Side-chain swaps in a nanobody against an Lj965 prophage protein

The target, an Lj965 prophage protein: MTTIIGFEEYFSKIERKNCMRLIPVKQATTLLKRICNDKSKYREIKLLTAKKGRSITVKNNGIELTLIENGYLHFSKNYSLKEISTCRHAVQAAFRKEFPRSNRAYLMTVLE

The starting nanobody (VHH): EVQLVESGGGLVQAGGSLRLSCVASGIIFASDPNAWYRQPPGNERDWVATIEDDETDYADSVKGRFTVSRDNAKNTLYLQMNSLEPEDTATYYCWDDLHQIWGQGTLVTVSS

Backbone model:
Amino acid sequence: MTTIIGFEEYFSKIERKNCMRLIPVKQATTLLKRICNDKSKYREIKLLTAKKGRSITVKNNGIELTLIENGYLHFSKNYSLKEISTCRHAVQAAFRKEFPRSNRAYLMTVLE
Amino acid sequence: EVQLVESGGGLVQAGGSLRLSCVASGIIFASDPNAWYRQPPGNERDWVATIEDDETDYADSVKGRFTVSRDNAKNTLYLQMNSLEPEDTATYYCWDDLHQIWGQGTLVTVSS
């Protein structure tokens, strides 16, 4: 038997496929603003369209923010977290571009 | 063992109130991002409210009626639901984002 945290083997395999959550695009926008901060608790946010055909991924390593678009655009770009306004503008523009008619998005998060 | 256990659900008349609780064991909520989701019968699990530190956000459909709060001394997340409507009928789930775990859910039925 696997232990409860060794149990990560057990619970991770079962529960990780259920970690994708459906949220309103308004909440997605709020989370994207929050990850553009060097004090963010989020290390990664991924948003997918309802059909999961397009996505954006935002990674925060405490120094730089990496924005990855996989939809109408296909690219990755780094931004300095010293320039929060630039980060927020970039991630919000990417979100509007890839989710132009969406009311809801699938969300995945990674913390710490 | 890590576990989230919701309670406080039940049958209530429209216009009534309920308070849901989510007690964590094996982890400490502290300032983790925590959320409530709900799954109406035959529907997808939808976001209701989030608390991170002292900041709260709500789905538009519940804003002004629902209040999320956390009591760290009791390691408990709460959802105060007022002015309940039949459309609030759902199984309510507690979510801890840092540990990526769900509770088992508590059923709320709002009758007209």
């Amino acid at each position: 038997m696997t232990t409860i945290i060794g149990f990560e083997e057990y619970f991770s395999k079962i529960e990780r496929k259920n970690c994708m959550r459906l949220i309103p695009v308004k909440q997605a926008t709020t989370l994207l603003k929050r990850i553009c901060n060097d004090k963010s608790k989020y290390r990664e946010i991924k948003l997918l369209t309802a059909k999961k055909g397009r996505s954006i991924t935002v990674k925060n390593n405490g120094i730089e923010l990496t924005l990855i678009e996989n939809g109408y655009l296909h690219f990755s770009k780094n931004y300095s977290l010293k320039e929060i306004s630039t980060c927020r503008h970039a991630v919000q523009a990417a979100f509007r571009k890839e989710f132009p008619r969406s009311n809801r998005a699938y969300l995945m998060t990674v913390l710490e | 063992e890590v576990q989230l256990v919701e309670s406080g659900g039940g049958l209530v008349q429209a216009g009534g109130s309920l308070r849901l609780s989510c007690v964590a064991s094996g982890i400490i909520f502290a300032s983790d991002p925590n959320a409530w989701y709900r799954q109406p019968p035959g529907n997808e699990r939808d976001w209701v409210a989030t608390i991170e530190d002292d900041e709260t956000d709500y789905a538009d459909s519940v804003k002004g009626r629902f209040t999320v709060s956390r009591d760290n001394a009791k390691n408990t997340l709460y959802l105060q639901m007022n002015s309940l409507e039949p459309e609030d009928t759902a199984t309510y789930y507690c979510w801890d984002d840092l540990h990526q775990i769900w509770g088992q859910g508590t059923l709320v039925t709002v009758s007209s």

Every structure and binding outcome described here was predicted by computer, and none was measured. Numbering runs sequentially along each chain, not by an antibody scheme, and residues belong to the nanobody unless marked as the target's.

The site combined the basic target residues R21, K26, R34 and K41 with less polar surfaces around target L22 to P24, Y42 and L111. CDR1 lay against target K41, Y42 and L111, while acidic CDR2 residues paired with target R34 and K41. CDR3 and framework residues surrounded target R21. Each candidate was built from the incumbent, the best design so far, and compared with it.

The first candidate, L98K in CDR3, was predicted to bind better and became the incumbent. Leucine had packed against target L111, whereas lysine only grazed target L111 and E112. A positive charge near that terminal glutamate may have helped, although no salt bridge appeared.

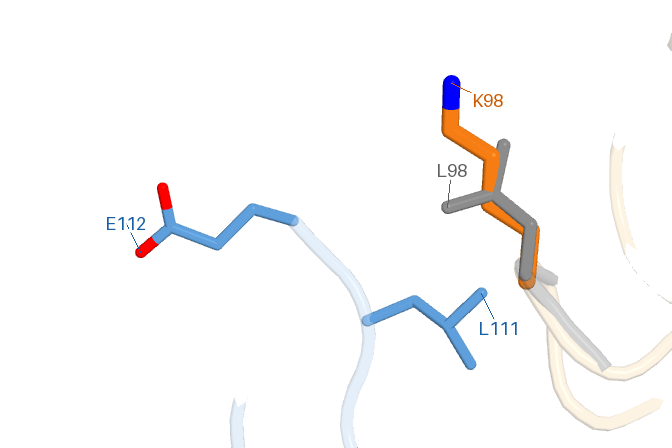
L98K beside target L111 and E112, with the old side chain gray, the new one orange and target residues blue. The close-ups each come from a single predicted structure, whose polar contacts are dashed; only those that persist from model to model count as bonds in the text.

K98S made predicted binding much weaker, so lysine stayed. The nanobody could no longer be placed reliably on the target. Serine lacks both the reach and the charge of lysine, but the light contacts of K98 hardly explained so large a loss.

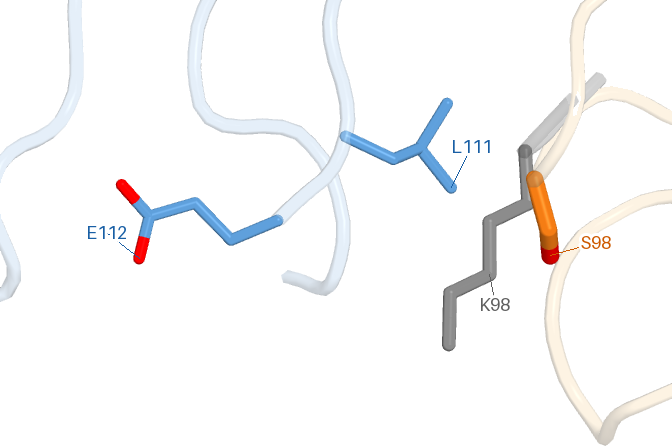
K98S laid onto the earlier pose, with target L111 and E112.

D32G/P33Q/D97E was a far poorer predicted binder, with no dependable pose, and was dropped. D32 had only brushed target K41, and P33 had rested on target L111. D97 had formed a salt bridge with target R21 and hydrogen bonds to target Y42 and T109. The longer glutamate might have misaligned that network, but the three effects could not be separated.

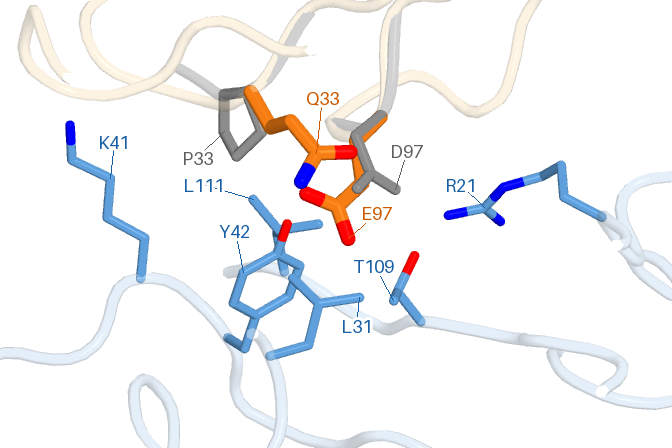
D97E and P33Q laid onto the earlier pose, near target R21, Y42, T109 and L111.

E52D in CDR2 was expected to enhance affinity and was carried forward. Glutamate had formed a salt bridge with target R34 alone, while aspartate paired with both target R34 and K41, suggesting that the shorter side chain held the charge in a better place. Nearby, D32 gained packing against target L111, and S31 lost a hydrogen bond to target K41.

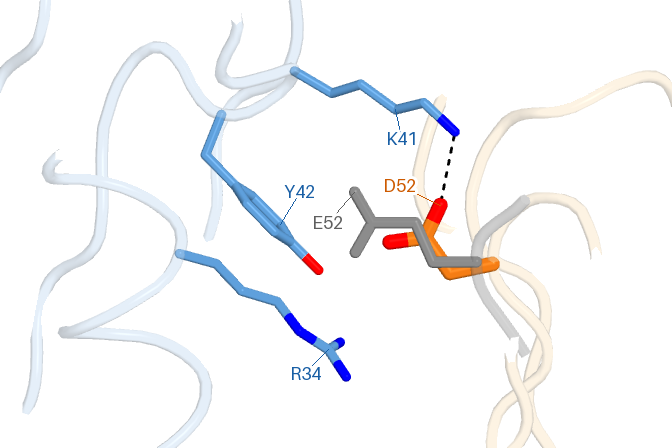
E52D with target R34, K41 and Y42.

Predicted binding was stronger with E55Q/H99R, the next incumbent. Glutamine gave up the salt bridge from E55 to target R34, and D52 lost its own bridge to that arginine. Position 99 made no lasting target contact as either histidine or arginine. The contacts did not explain the gain, and neither swap could be credited alone.

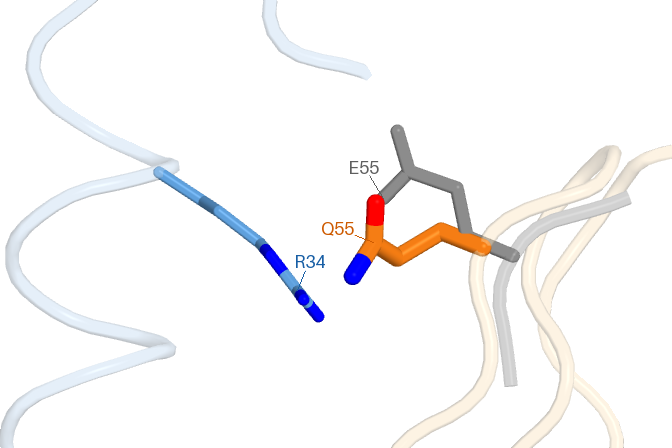
E55Q with target R34.

D32T/D52K was predicted to bind far worse and was discarded, having yielded no reliable complex. D32 had packed against target L111, and D52 had paired with target K41. Facing that lysine with another lysine plausibly turned attraction into repulsion, although the threonine may also have contributed.

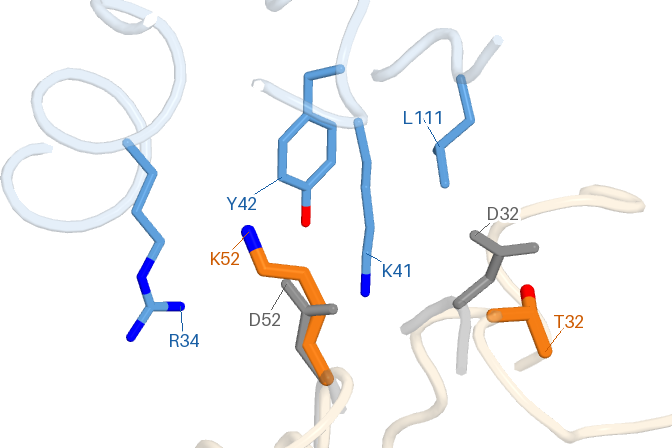
D52K and D32T laid onto the earlier pose, with target R34, K41, Y42 and L111.

S31T in CDR1 left predicted binding about the same, and the incumbent stood. Both residues made a backbone hydrogen bond to target K41, a contact that needs no particular side chain. D53 lost its salt bridge to the same lysine without evident cost.

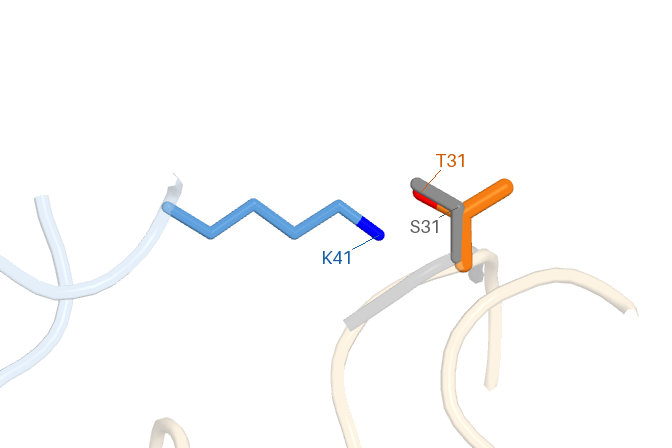
S31T with target K41.

S31D/T56I was a comparable predicted binder and was not kept. Aspartate preserved the backbone hydrogen bond to target K41 but added no salt bridge, and CDR2 position 56 had no steady target contact before or after. D32 lost its packing against target L111, apparently with little consequence.

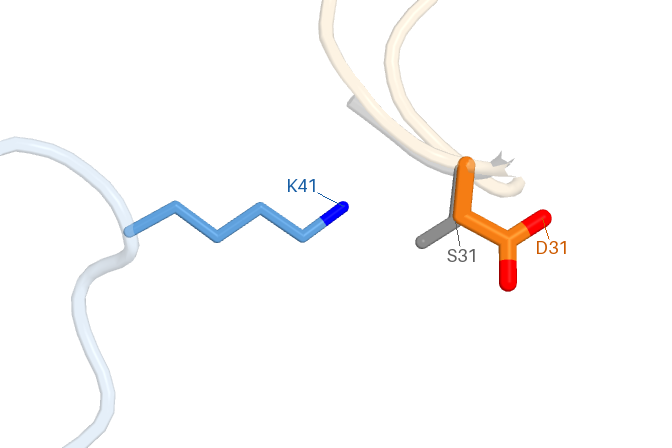
S31D with target K41.

P33L was expected to reduce affinity sharply, so proline remained. Its compact ring had sat against target L111, and with leucine no trustworthy pose emerged. Hydrophobicity alone seemed insufficient: leucine may have been too bulky, or CDR1 may have needed proline's restraint on the backbone.

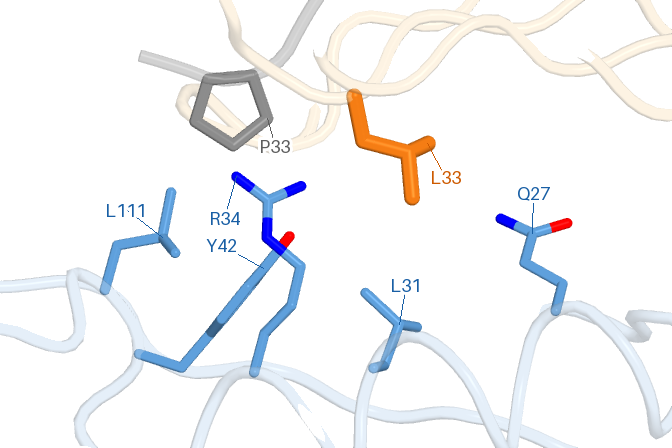
P33L with target Q27, L31, R34, Y42 and L111.

With W95Y/D97R in CDR3, predicted binding was much weaker, and the candidate was set aside without a convincing pose. W95 had packed against target C19 and R21, while D97 had paired with that arginine and hydrogen-bonded to target T109. Repulsion between two arginines was a likely cause, but the smaller aromatic ring could have shared the blame.

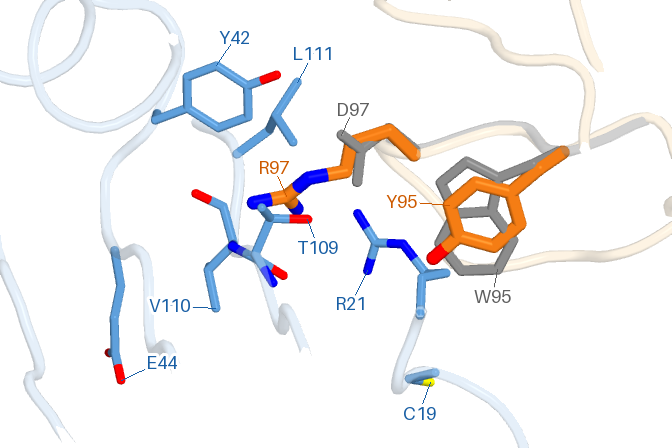
D97R and W95Y laid onto the earlier pose, near target C19, R21, T109 and L111.

The single swap W95E gave a far poorer predicted binder that could not be positioned with confidence, and tryptophan was retained. An acid near target R21 might look complementary, but arginine also offers a flat group and a hydrocarbon stem for packing. Glutamate probably could not replace the broad ring lying against target C19 and R21.

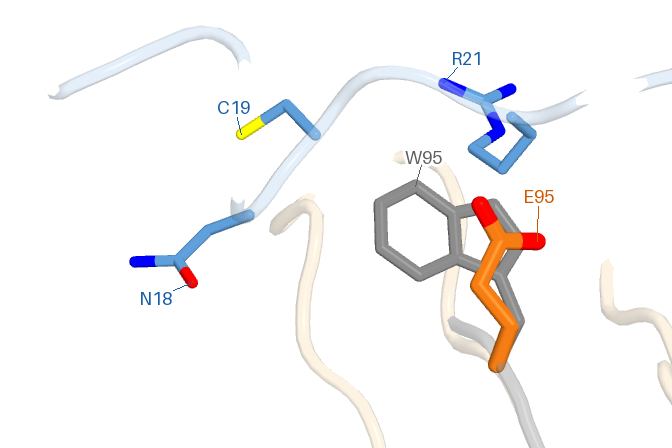
W95E laid onto the earlier pose, with target N18, C19 and R21.

D32G was predicted to bind about as well as the incumbent and was not adopted. Packing against target L111 gave way to a glancing contact with target K41, so this side chain seemed dispensable. That pointed to P33Q or D97E as the trouble in the earlier triple swap, although the incumbent had changed since then.

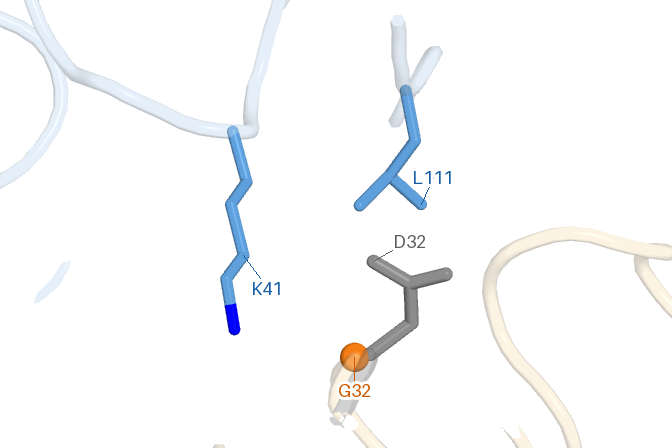
D32G with target K41 and L111.

D57L in CDR2 greatly weakened predicted binding and was rejected. Aspartate had packed against target Q27 and supplied the incumbent's only salt bridge to target R34, whereas leucine merely skimmed target Q27, T30 and R34. D52 regained its bridge to the arginine, but this apparently could not replace an acid at position 57.

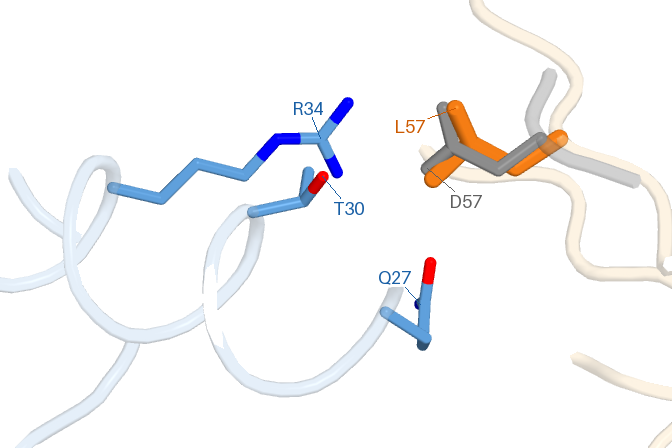
D57L with target Q27, T30 and R34.

P33M/D57S was predicted to bind much worse, with no credible complex, and the incumbent held. The pair removed both the proline against target L111 and the acid facing target R34. Since single swaps at each position had already been costly, either loss might have sufficed.

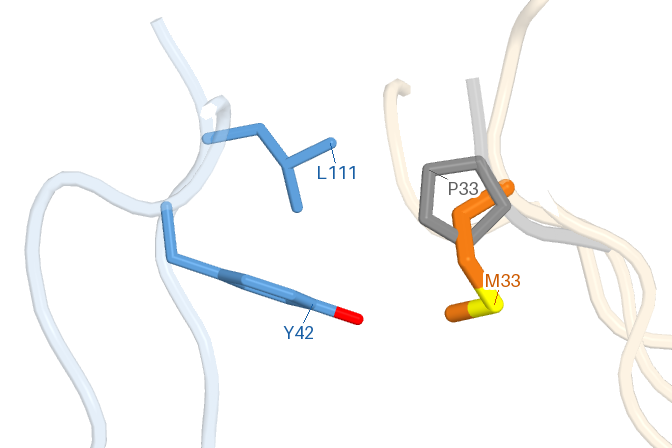
P33M laid onto the earlier pose, with target Y42 and L111.

A large drop in affinity was expected for D57N, which gave no reliable pose and was not kept. Asparagine has nearly the shape of aspartate and can form hydrogen bonds, but cannot make a salt bridge with target R34. Together with the leucine result, this suggested that the negative charge itself mattered.

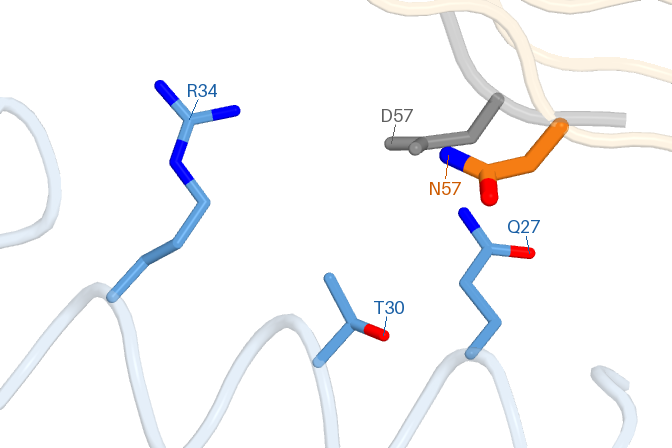
D57N laid onto the earlier pose, with target Q27, T30 and R34.

I28F/S31D/N34T, all in CDR1, was a better predicted binder and became the incumbent. D31 kept the backbone hydrogen bond to target K41 and now also packed against it. P33 gained packing against that lysine too, and K98 settled onto target L111 as D32 left it. Positions 28 and 34 had no persistent target contact before or after. Because S31D had brought no gain alongside T56I, the other swaps may have helped by reshaping the loop, but none was tested alone.

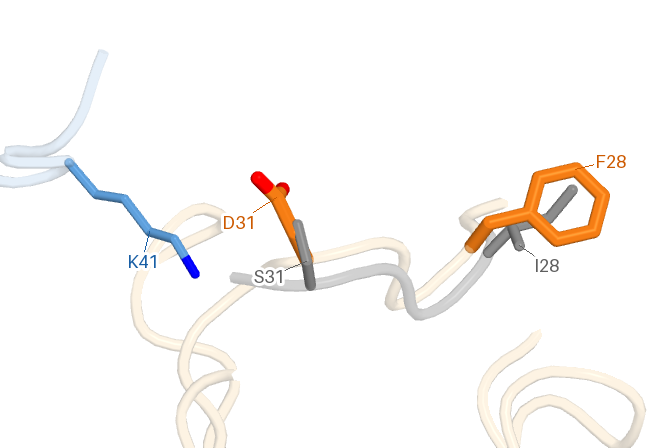
S31D and I28F with target K41.

That candidate was the best overall, with a confidently modelled interface and far stronger predicted binding than the start. It carried I28F/S31D/N34T/E52D/E55Q/L98K/H99R.

The final nanobody: EVQLVESGGGLVQAGGSLRLSCVASGIFFADDPTAWYRQPPGNERDWVATIDDDQTDYADSVKGRFTVSRDNAKNTLYLQMNSLEPEDTATYYCWDDKRQIWGQGTLVTVSS

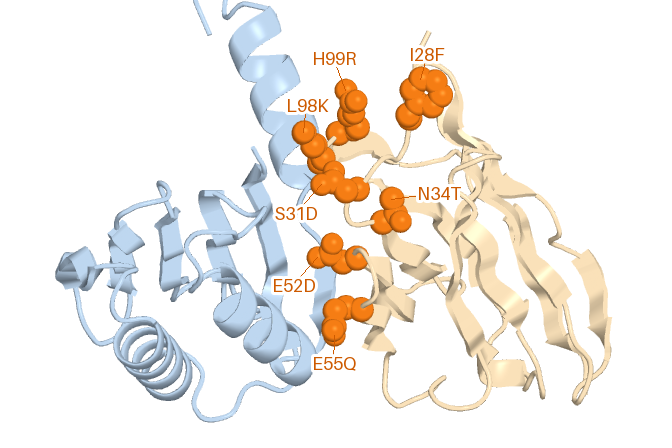
The whole final complex, with the target pale blue, the nanobody pale orange and side chains that differ from the start as orange spheres.

The predictions favored a binder that met this target's basic residues with well-placed acids. The clearest case was D57 against target R34. D52 and D53 faced target K41, and D97 linked target R21, Y42 and T109, although D97 was only ever changed alongside other residues. Not every acid was needed, since the design tolerated glycine at 32 and glutamine at 55.

For packing, the predictions favored proline at 33 against target K41 and L111, tryptophan at 95 against target C19 and R21, and lysine at 98 beside target L111 and E112. Position 31 bonded through its backbone and accepted serine, threonine or aspartate. Other contacts went untested, including Y37 and W102 on target R21, W47 along target L22 to P24, D60 with target K26, and Q100 with target T109. The changes to avoid were a neutral residue at 57, a bulkier replacement for P33, an acid at 95, serine at 98 and, on the evidence of paired swaps, a positive charge at 52 or 97.